# Substitutions in a minibinder against an alpha/beta hydrolase

The target is an alpha/beta hydrolase from Alphaproteobacteria.

Target sequence: MIRTLLLPGLDGSPAPHWQHWWAQTDPHSATVEQASWARPCPDQWLTEIAGALLRHPGAVLVGHSLGAIAAVKLLLQWPQLKVGGALLVAPAEPSRDPRTAIFGKIPEAPLPVPTIVVASRTDRWMEYERARELARVWRASFVDLGDAGHINIAAGYGPWPQGRLLRALLPDAVAEPATPRLPRRPGPAPAPRAWLERPAL

Starting binder sequence: MSLREKLEAAIADDDDDDTELKYAKLAREYLDEIIELYAENTPESKEKVRELIDEMKEVTGGNPRARAIFKRTIEIGETIIKM

The predicted pose of the binder on its target:
Amino acid sequence: MIRTLLLPGLDGSPAPHWQHWWAQTDPHSATVEQASWARPCPDQWLTEIAGALLRHPGAVLVGHSLGAIAAVKLLLQWPQLKVGGALLVAPAEPSRDPRTAIFGKIPEAPLPVPTIVVASRTDRWMEYERARELARVWRASFVDLGDAGHINIAAGYGPWPQGRLLRALLPDAVAEPATPRLPRRPGPAPAPRAWLERPAL
Amino acid sequence: MSLREKLEAAIADDDDDDTELKYAKLAREYLDEIIELYAENTPESKEKVRELIDEMKEVTGGNPRARAIFKRTIEIGETIIKM
């Protein structure tokens, strides 16, 4: 049973990227494949993620960079889809690359599922304080990874057991035949935010 | 303007630089409707999903570019009606 959907960003997440490592080492995870990693199209990317969620209702979304932005757009576009939670790693400003600018403005609304944002103080694709403010607006828990670059291959992020521990804090919802009606309650579940404001992770 | 009318218009005007983006946007609009009907989860809403799938196949079938772009949305719709 797939319980984790991995959402790569621009140019994909080939070996030795932590998402590739995750897909290779966790039999309950799958990468959502896209027709083009190099020429992302928001409508096509959301379509593939929606298809994956329909096959794996209640899965947790684990997005990196542009993939984190795609997860946010999907959650707000199709609240009817059953999603267990979201782990949004190093979200990227779409305007910082001409190939991603088509994704437009990042949506700034509360997300309907428990969400953790992981940010780096040295990320050139989004200012740290912008990521922190987005986490607040999304009602997500916020994890500061320090000087971690873009949390990618170049920053040394291959095998990443901490990422798996963060995913494990999100609800591991069992798939159900019927989709719950949204919204049942505003905002994400409170439990992940409470622990994430402590120094230990 | 209905989704069918929008799609027919895009196919009739299929010779400008943004046509593939127009098809991707329309395919997403069909998927919006399909997901809404899926959430309703009634025999009537499932029949409407079948109608949308058939419509996409009919209107795009003679246009290779539209057919390629709509393929995944059609496949997703077909997966939904089997559930």

All structures and outcomes here are computed, and none has been checked by experiment.

## Arg72 to His

What happens when Arg72, in helix 4 of the starting binder, becomes His?

The substitution is predicted to weaken binding. Arg72 forms a salt bridge with the target's Glu48, although it also lies near the target's positively charged Arg55. His72 avoids that pairing of like charges and hydrogen-bonds to Glu48, but the salt bridge is gone, which probably outweighs the relief. The starting design remains the current lead.

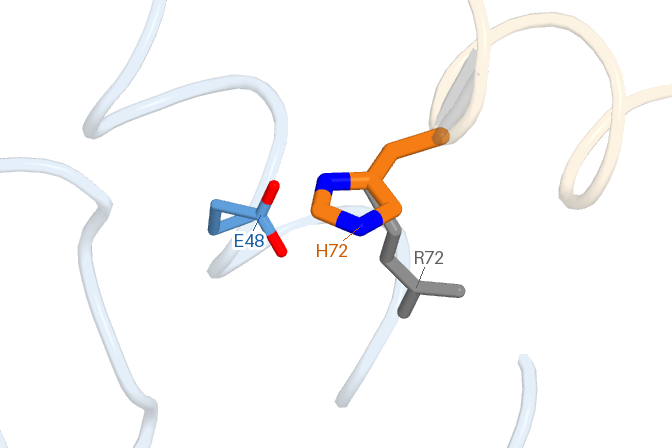
Arg72 (gray) to His (orange) beside the target's Glu48 (blue), with the old binder laid onto the new pose. Throughout, dashed lines are the polar contacts of just the one model drawn; the discussion ignores those that don't recur across predictions.

## Lys25 to Arg and Glu36 to Val

How does the binder fare with Lys25 changed to Arg and Glu36 to Val, both in helix 2?

Predicted affinity rises, and this design becomes the current lead. Before and after, position 25 only grazes the target's Asp43, and position 36 only grazes its Gln80. These contacts do not explain the gain, and this trial alone cannot assign it to either substitution.

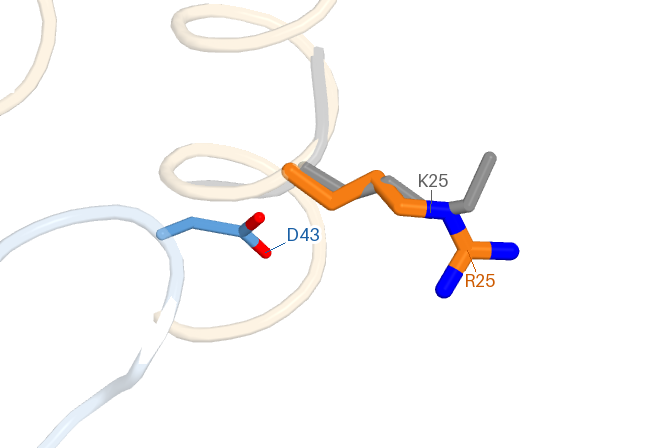
Lys25 to Arg, with the target's Asp43.

## Ala39 to Ser and Thr73 to Asn

What follows from changing the binder's Ala39 to Ser in helix 2 and Thr73 to Asn in helix 4?

The pair is predicted to be harmful and is dropped. Ser39 rests against the target's Gln80 as alanine does, and position 73 stays in marginal contact with the target's Thr47. Elsewhere, the binder's Asp32 stops packing against the target's Trp78. The fit may have shifted, but neither substitution can be singled out.

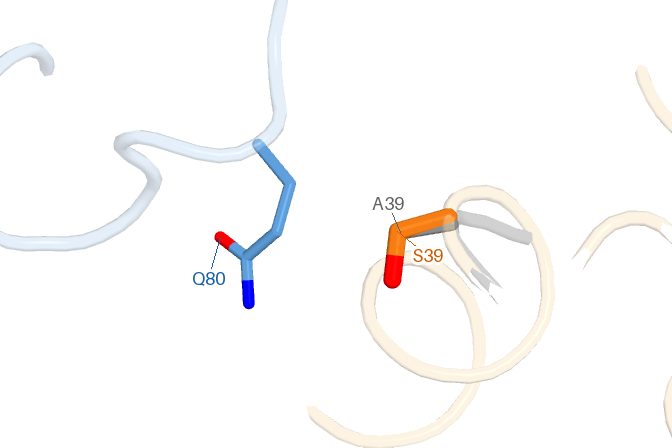
Ala39 to Ser, with the target's Gln80.

## Ile35 to Leu

Does it matter if Ile35, in the binder's helix 2, becomes its isomer Leu?

The variant is predicted to bind more tightly and becomes the current lead. Both side chains nestle against the target's Trp78, Gln80 and Leu81, but Leu35 adds a backbone hydrogen bond to Gln80. The binder's Ile76 also gains contact with the target's Leu54, while its Asp32 loses packing against Trp78. Leucine branches farther from the backbone, which may let the helix settle better on this largely hydrophobic patch.

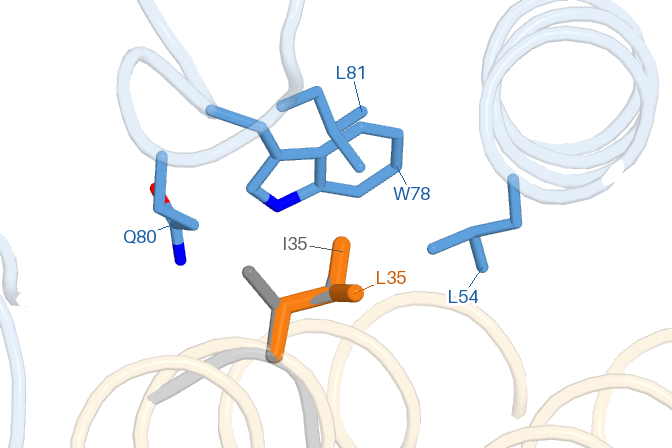
Ile35 to Leu, with the target's Leu54, Trp78, Gln80 and Leu81 and the old binder laid onto the new pose.

## Thr79 to Tyr

What is the effect of changing Thr79 to Tyr in the binder's helix 4?

Predicted affinity increases, so Tyr79 joins the current lead. Threonine has no lasting contact with the target, whereas tyrosine lies against the target's Leu54 and Arg55. The larger side chain appears to cover surface that threonine cannot reach, more than offsetting the lost contact between the binder's Ile76 and Leu54.

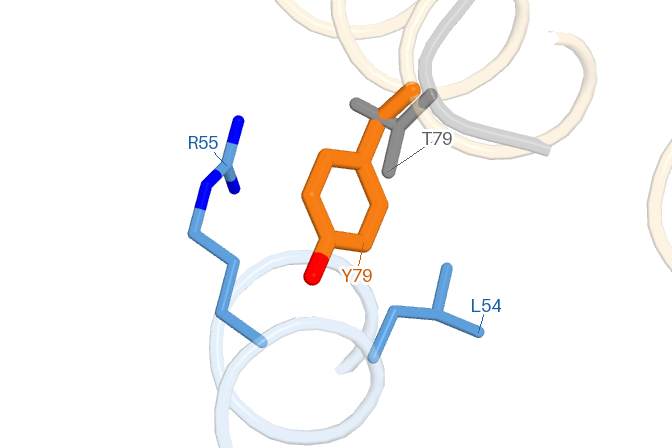
Thr79 to Tyr, with the target's Leu54 and Arg55.

## Asp15 to Asn

What if Asp15, in a binder loop, becomes Asn?

The substitution is predicted to be harmless, but it brings no gain and is not kept. Neither residue engages the target steadily, so removing this negative charge probably matters little to the interface.

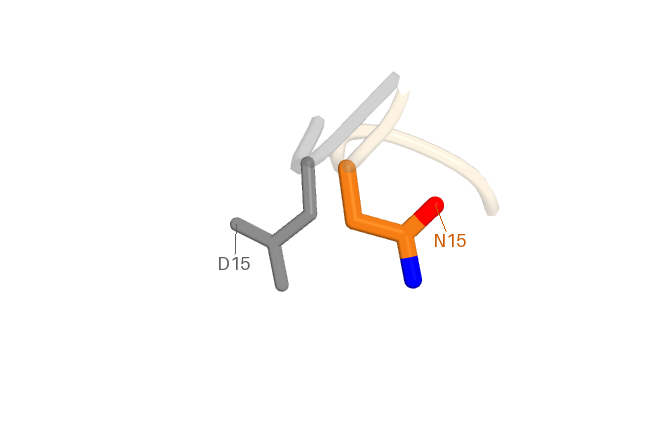
Asp15 to Asn, with no target residue close enough to draw.

## Ala9 to Glu

How does the design respond when Ala9, in the binder's helix 1, becomes Glu?

Predicted affinity stays about the same, and the current lead keeps Ala9. Glutamate adds length and charge, but like alanine it finds no stable partner on the target.

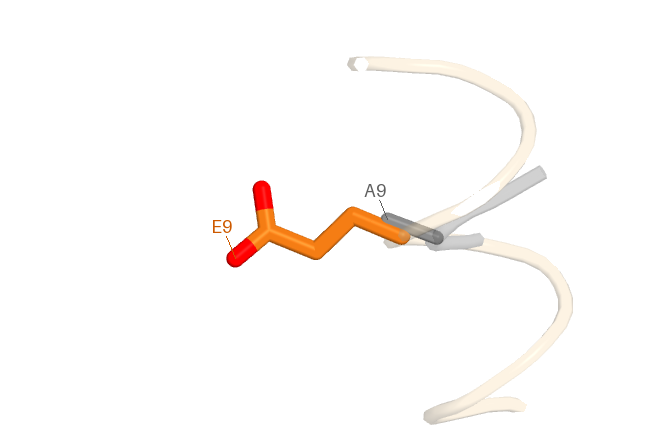
Ala9 to Glu, with no target residue near enough to show.

## Asp15 to Asn and Glu51 to Ala

What comes of combining Asp15 to Asn in the binder's loop with Glu51 to Ala in its helix 3?

The pair is predicted to be neutral, and neither substitution is carried forward. Both remove a negative charge, at positions that lack sustained target contact before and after.

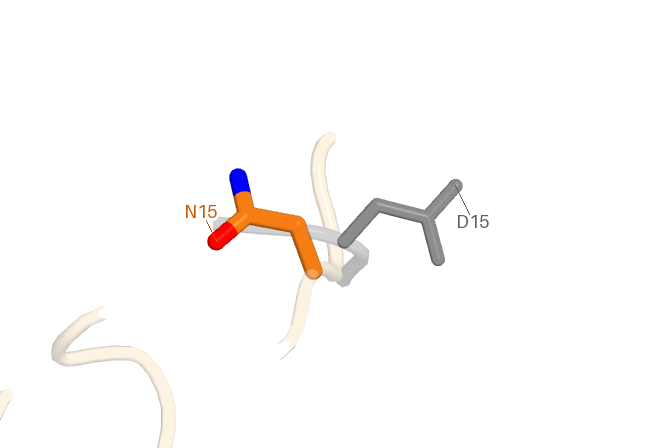
Asp15 to Asn, with the old binder laid onto the new pose and no target residue within drawing range.

## Asp17 to Pro

What does changing the binder's loop residue Asp17 to Pro do?

Predicted affinity is essentially unchanged, and the current lead stands. Proline restricts the backbone and can stiffen a loop, but neither it nor aspartate holds a contact with the target here.

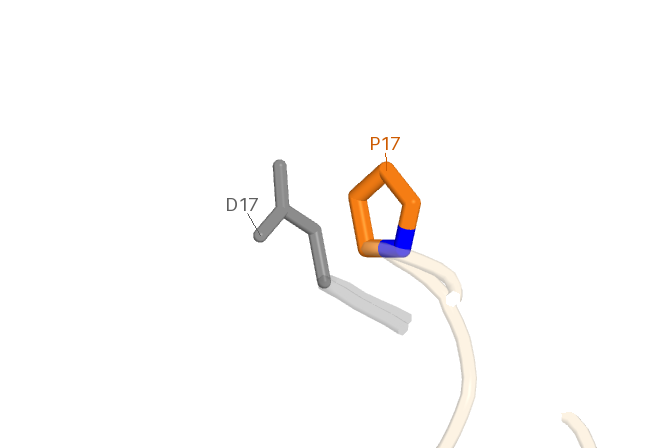
Asp17 to Pro, with no target residue close enough to appear.

## Tyr79 to Arg

What happens when Tyr79, in the binder's helix 4, becomes Arg?

The variant is predicted to bind about as tightly, and Tyr79 stays. Arg79 lies against the same target residues, Leu54 and Arg55, and the binder's Ile76 regains contact with Leu54. Arginine's long hydrocarbon stem can probably stand in for the ring, even with a like charge nearby.

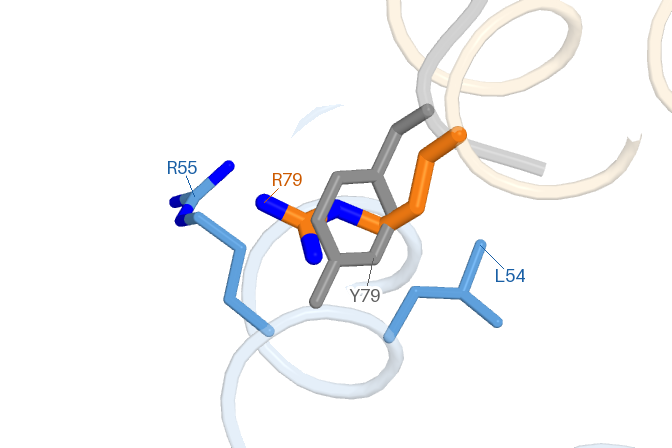
Tyr79 to Arg, with the target's Leu54 and Arg55.

## Leu31 to Lys and Ile69 to Met

How does the binder fare with Leu31 changed to Lys in helix 2 and Ile69 to Met in helix 4?

Predicted affinity falls sharply, and the pair is discarded. In the current lead, Leu31 sits against the target's Thr47 and Trp78, while Ile69 only brushes its Gln44. The variant cannot be placed reliably on the target, so its contacts are unknown. Burying a charge in leucine's place is a plausible cause, though the substitutions are not tested separately.

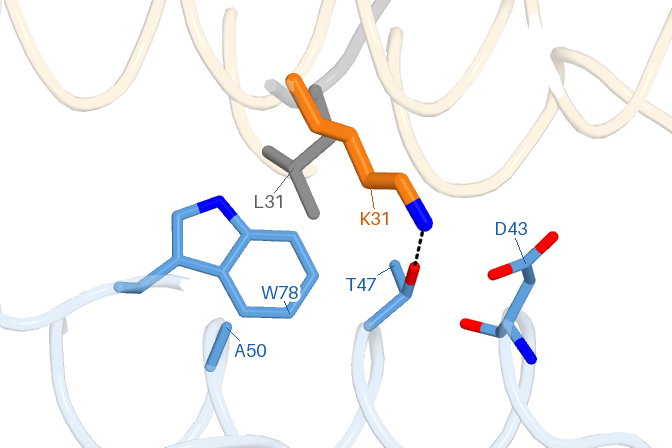
Leu31 to Lys, with the target's Asp43, Thr47, Ala50 and Trp78.

## Arg25 to Lys

What if Arg25, in the binder's helix 2, returns to Lys?

The reversal is predicted to be harmless, and the current lead retains Arg25. Either residue only skims the target's Asp43. Since Val36 is still present, this trial suggests that Glu36 to Val supplies the earlier gain of that pair, for reasons the contacts do not reveal.

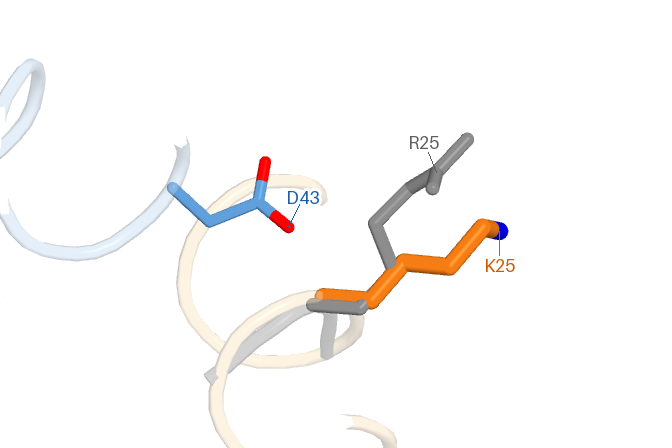
Arg25 to Lys, with the target's Asp43.

## Ala39 to Met

What is the effect of changing Ala39 to Met in the binder's helix 2?

This variant is predicted to bind more weakly, so Ala39 stays. Methionine still touches the target's Gln80, but the backbone hydrogen bond between the binder's Leu35 and Gln80 disappears. The extra bulk may push Gln80 out of bonding position.

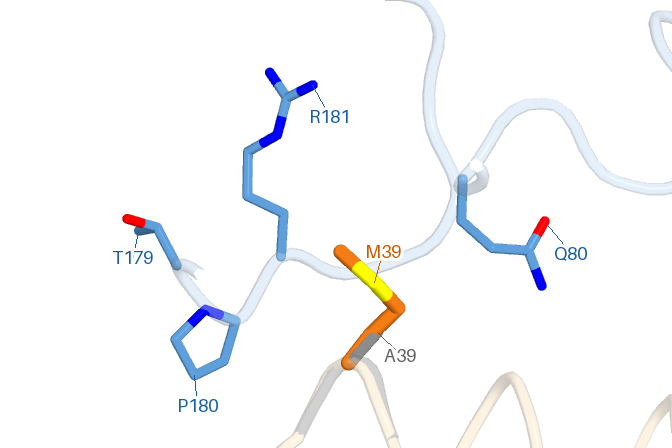
Ala39 to Met, with the target's Gln80, Thr179, Pro180 and Arg181 and the old binder laid onto the new pose.

## Asp32 to Leu

What follows when Asp32, in the binder's helix 2, becomes Leu?

The substitution is predicted to weaken binding greatly and is rejected. Asp32 hydrogen-bonds to the target's Gln77 and Trp78, while the leucine variant yields no trustworthy model of the complex. A leucine side chain cannot accept hydrogen bonds, so the likely cause is the loss of a polar anchor beside the hydrophobic patch.

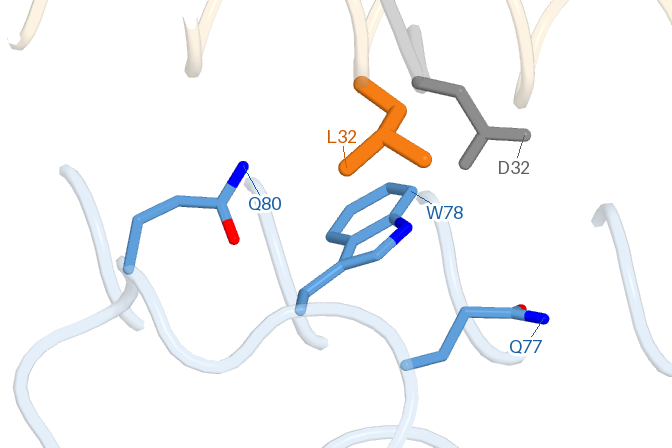
Asp32 to Leu, with the target's Gln77, Trp78 and Gln80.

## Asp13 to Ala and Lys22 to Glu

What comes of changing the binder's Asp13 to Ala in helix 1 and Lys22 to Glu in helix 2?

Predicted affinity holds roughly level, and the pair is not adopted. Neither position has a persistent target contact in either design, which may be why even a charge reversal is tolerated.

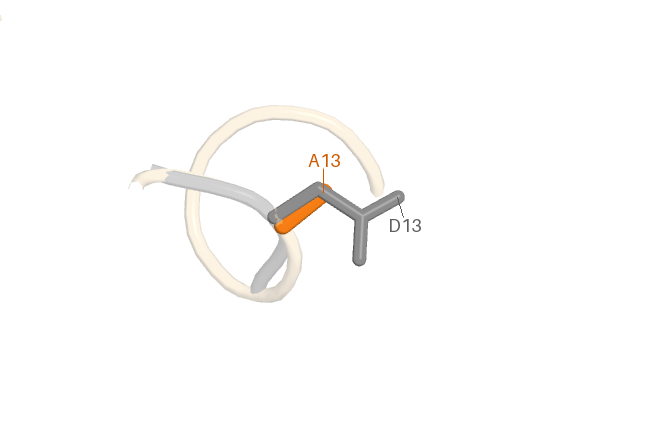
Asp13 to Ala, with the old binder laid onto the new pose and no target residue near enough to draw.

## Tyr79 to Phe

Does it matter if Tyr79, in the binder's helix 4, becomes Phe?

The substitution is predicted to be neutral, and the current lead keeps Tyr79. Phenylalanine meets the target's Leu54 and Arg55 as tyrosine does, so the hydroxyl group seems dispensable.

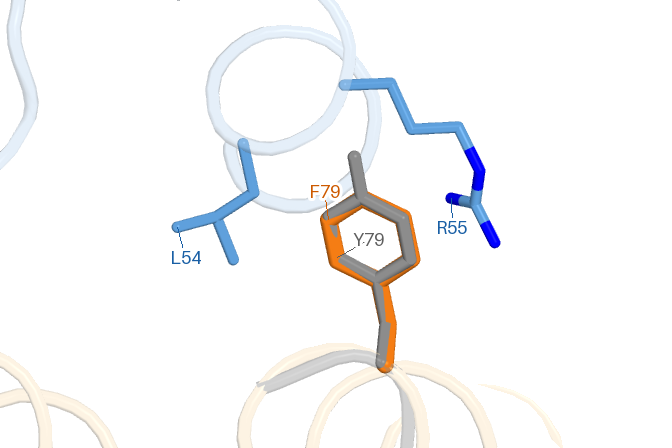
Tyr79 to Phe, with the target's Leu54 and Arg55.

## Lys25 to Arg, Ile35 to Leu, Glu36 to Val and Thr79 to Tyr together

The best design overall carries these four substitutions. It is predicted to bind far more tightly than the starting design, and its interface is modelled with confidence.

Final binder sequence: MSLREKLEAAIADDDDDDTELKYARLAREYLDEILVLYAENTPESKEKVRELIDEMKEVTGGNPRARAIFKRTIEIGEYIIKM

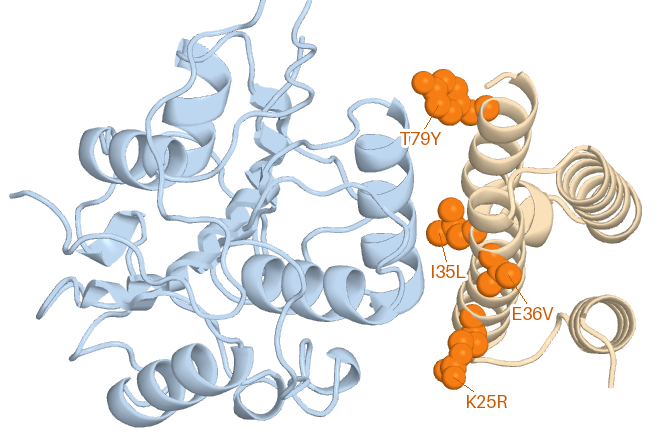
The final complex, with the target in pale blue, the binder in pale orange and the side chains that differ from the start as orange spheres.

## What the predictions favor against this target

The binder's helices 2 and 4 carry the interface. On helix 2, the predictions favor hydrophobic side chains around the target's Trp78, with Leu31 and with leucine over isoleucine at position 35. Polar partners accompany them: Asp32 hydrogen-bonds to the target's Gln77 and Trp78, and Arg28, never varied, forms a salt bridge with its Asp43. Alanine suits position 39, and valine appears preferable to glutamate at 36.

On helix 4, they favor Arg72 for its salt bridge with the target's Glu48. Position 79 calls for a side chain large enough to reach the target's Leu54 and Arg55, with Tyr, Phe and Arg serving about equally. The binder's Leu21, Ala24, Tyr38, Ile76 and Ile80 complete the modelled packing, although alternatives there are untested.

The substitutions tried away from the interface make little predicted difference. Within it, the predictions argue against giving up the salt bridge at 72, adding bulk at 39, removing the hydrogen bonds at 32 and, less certainly, placing a charge at 31.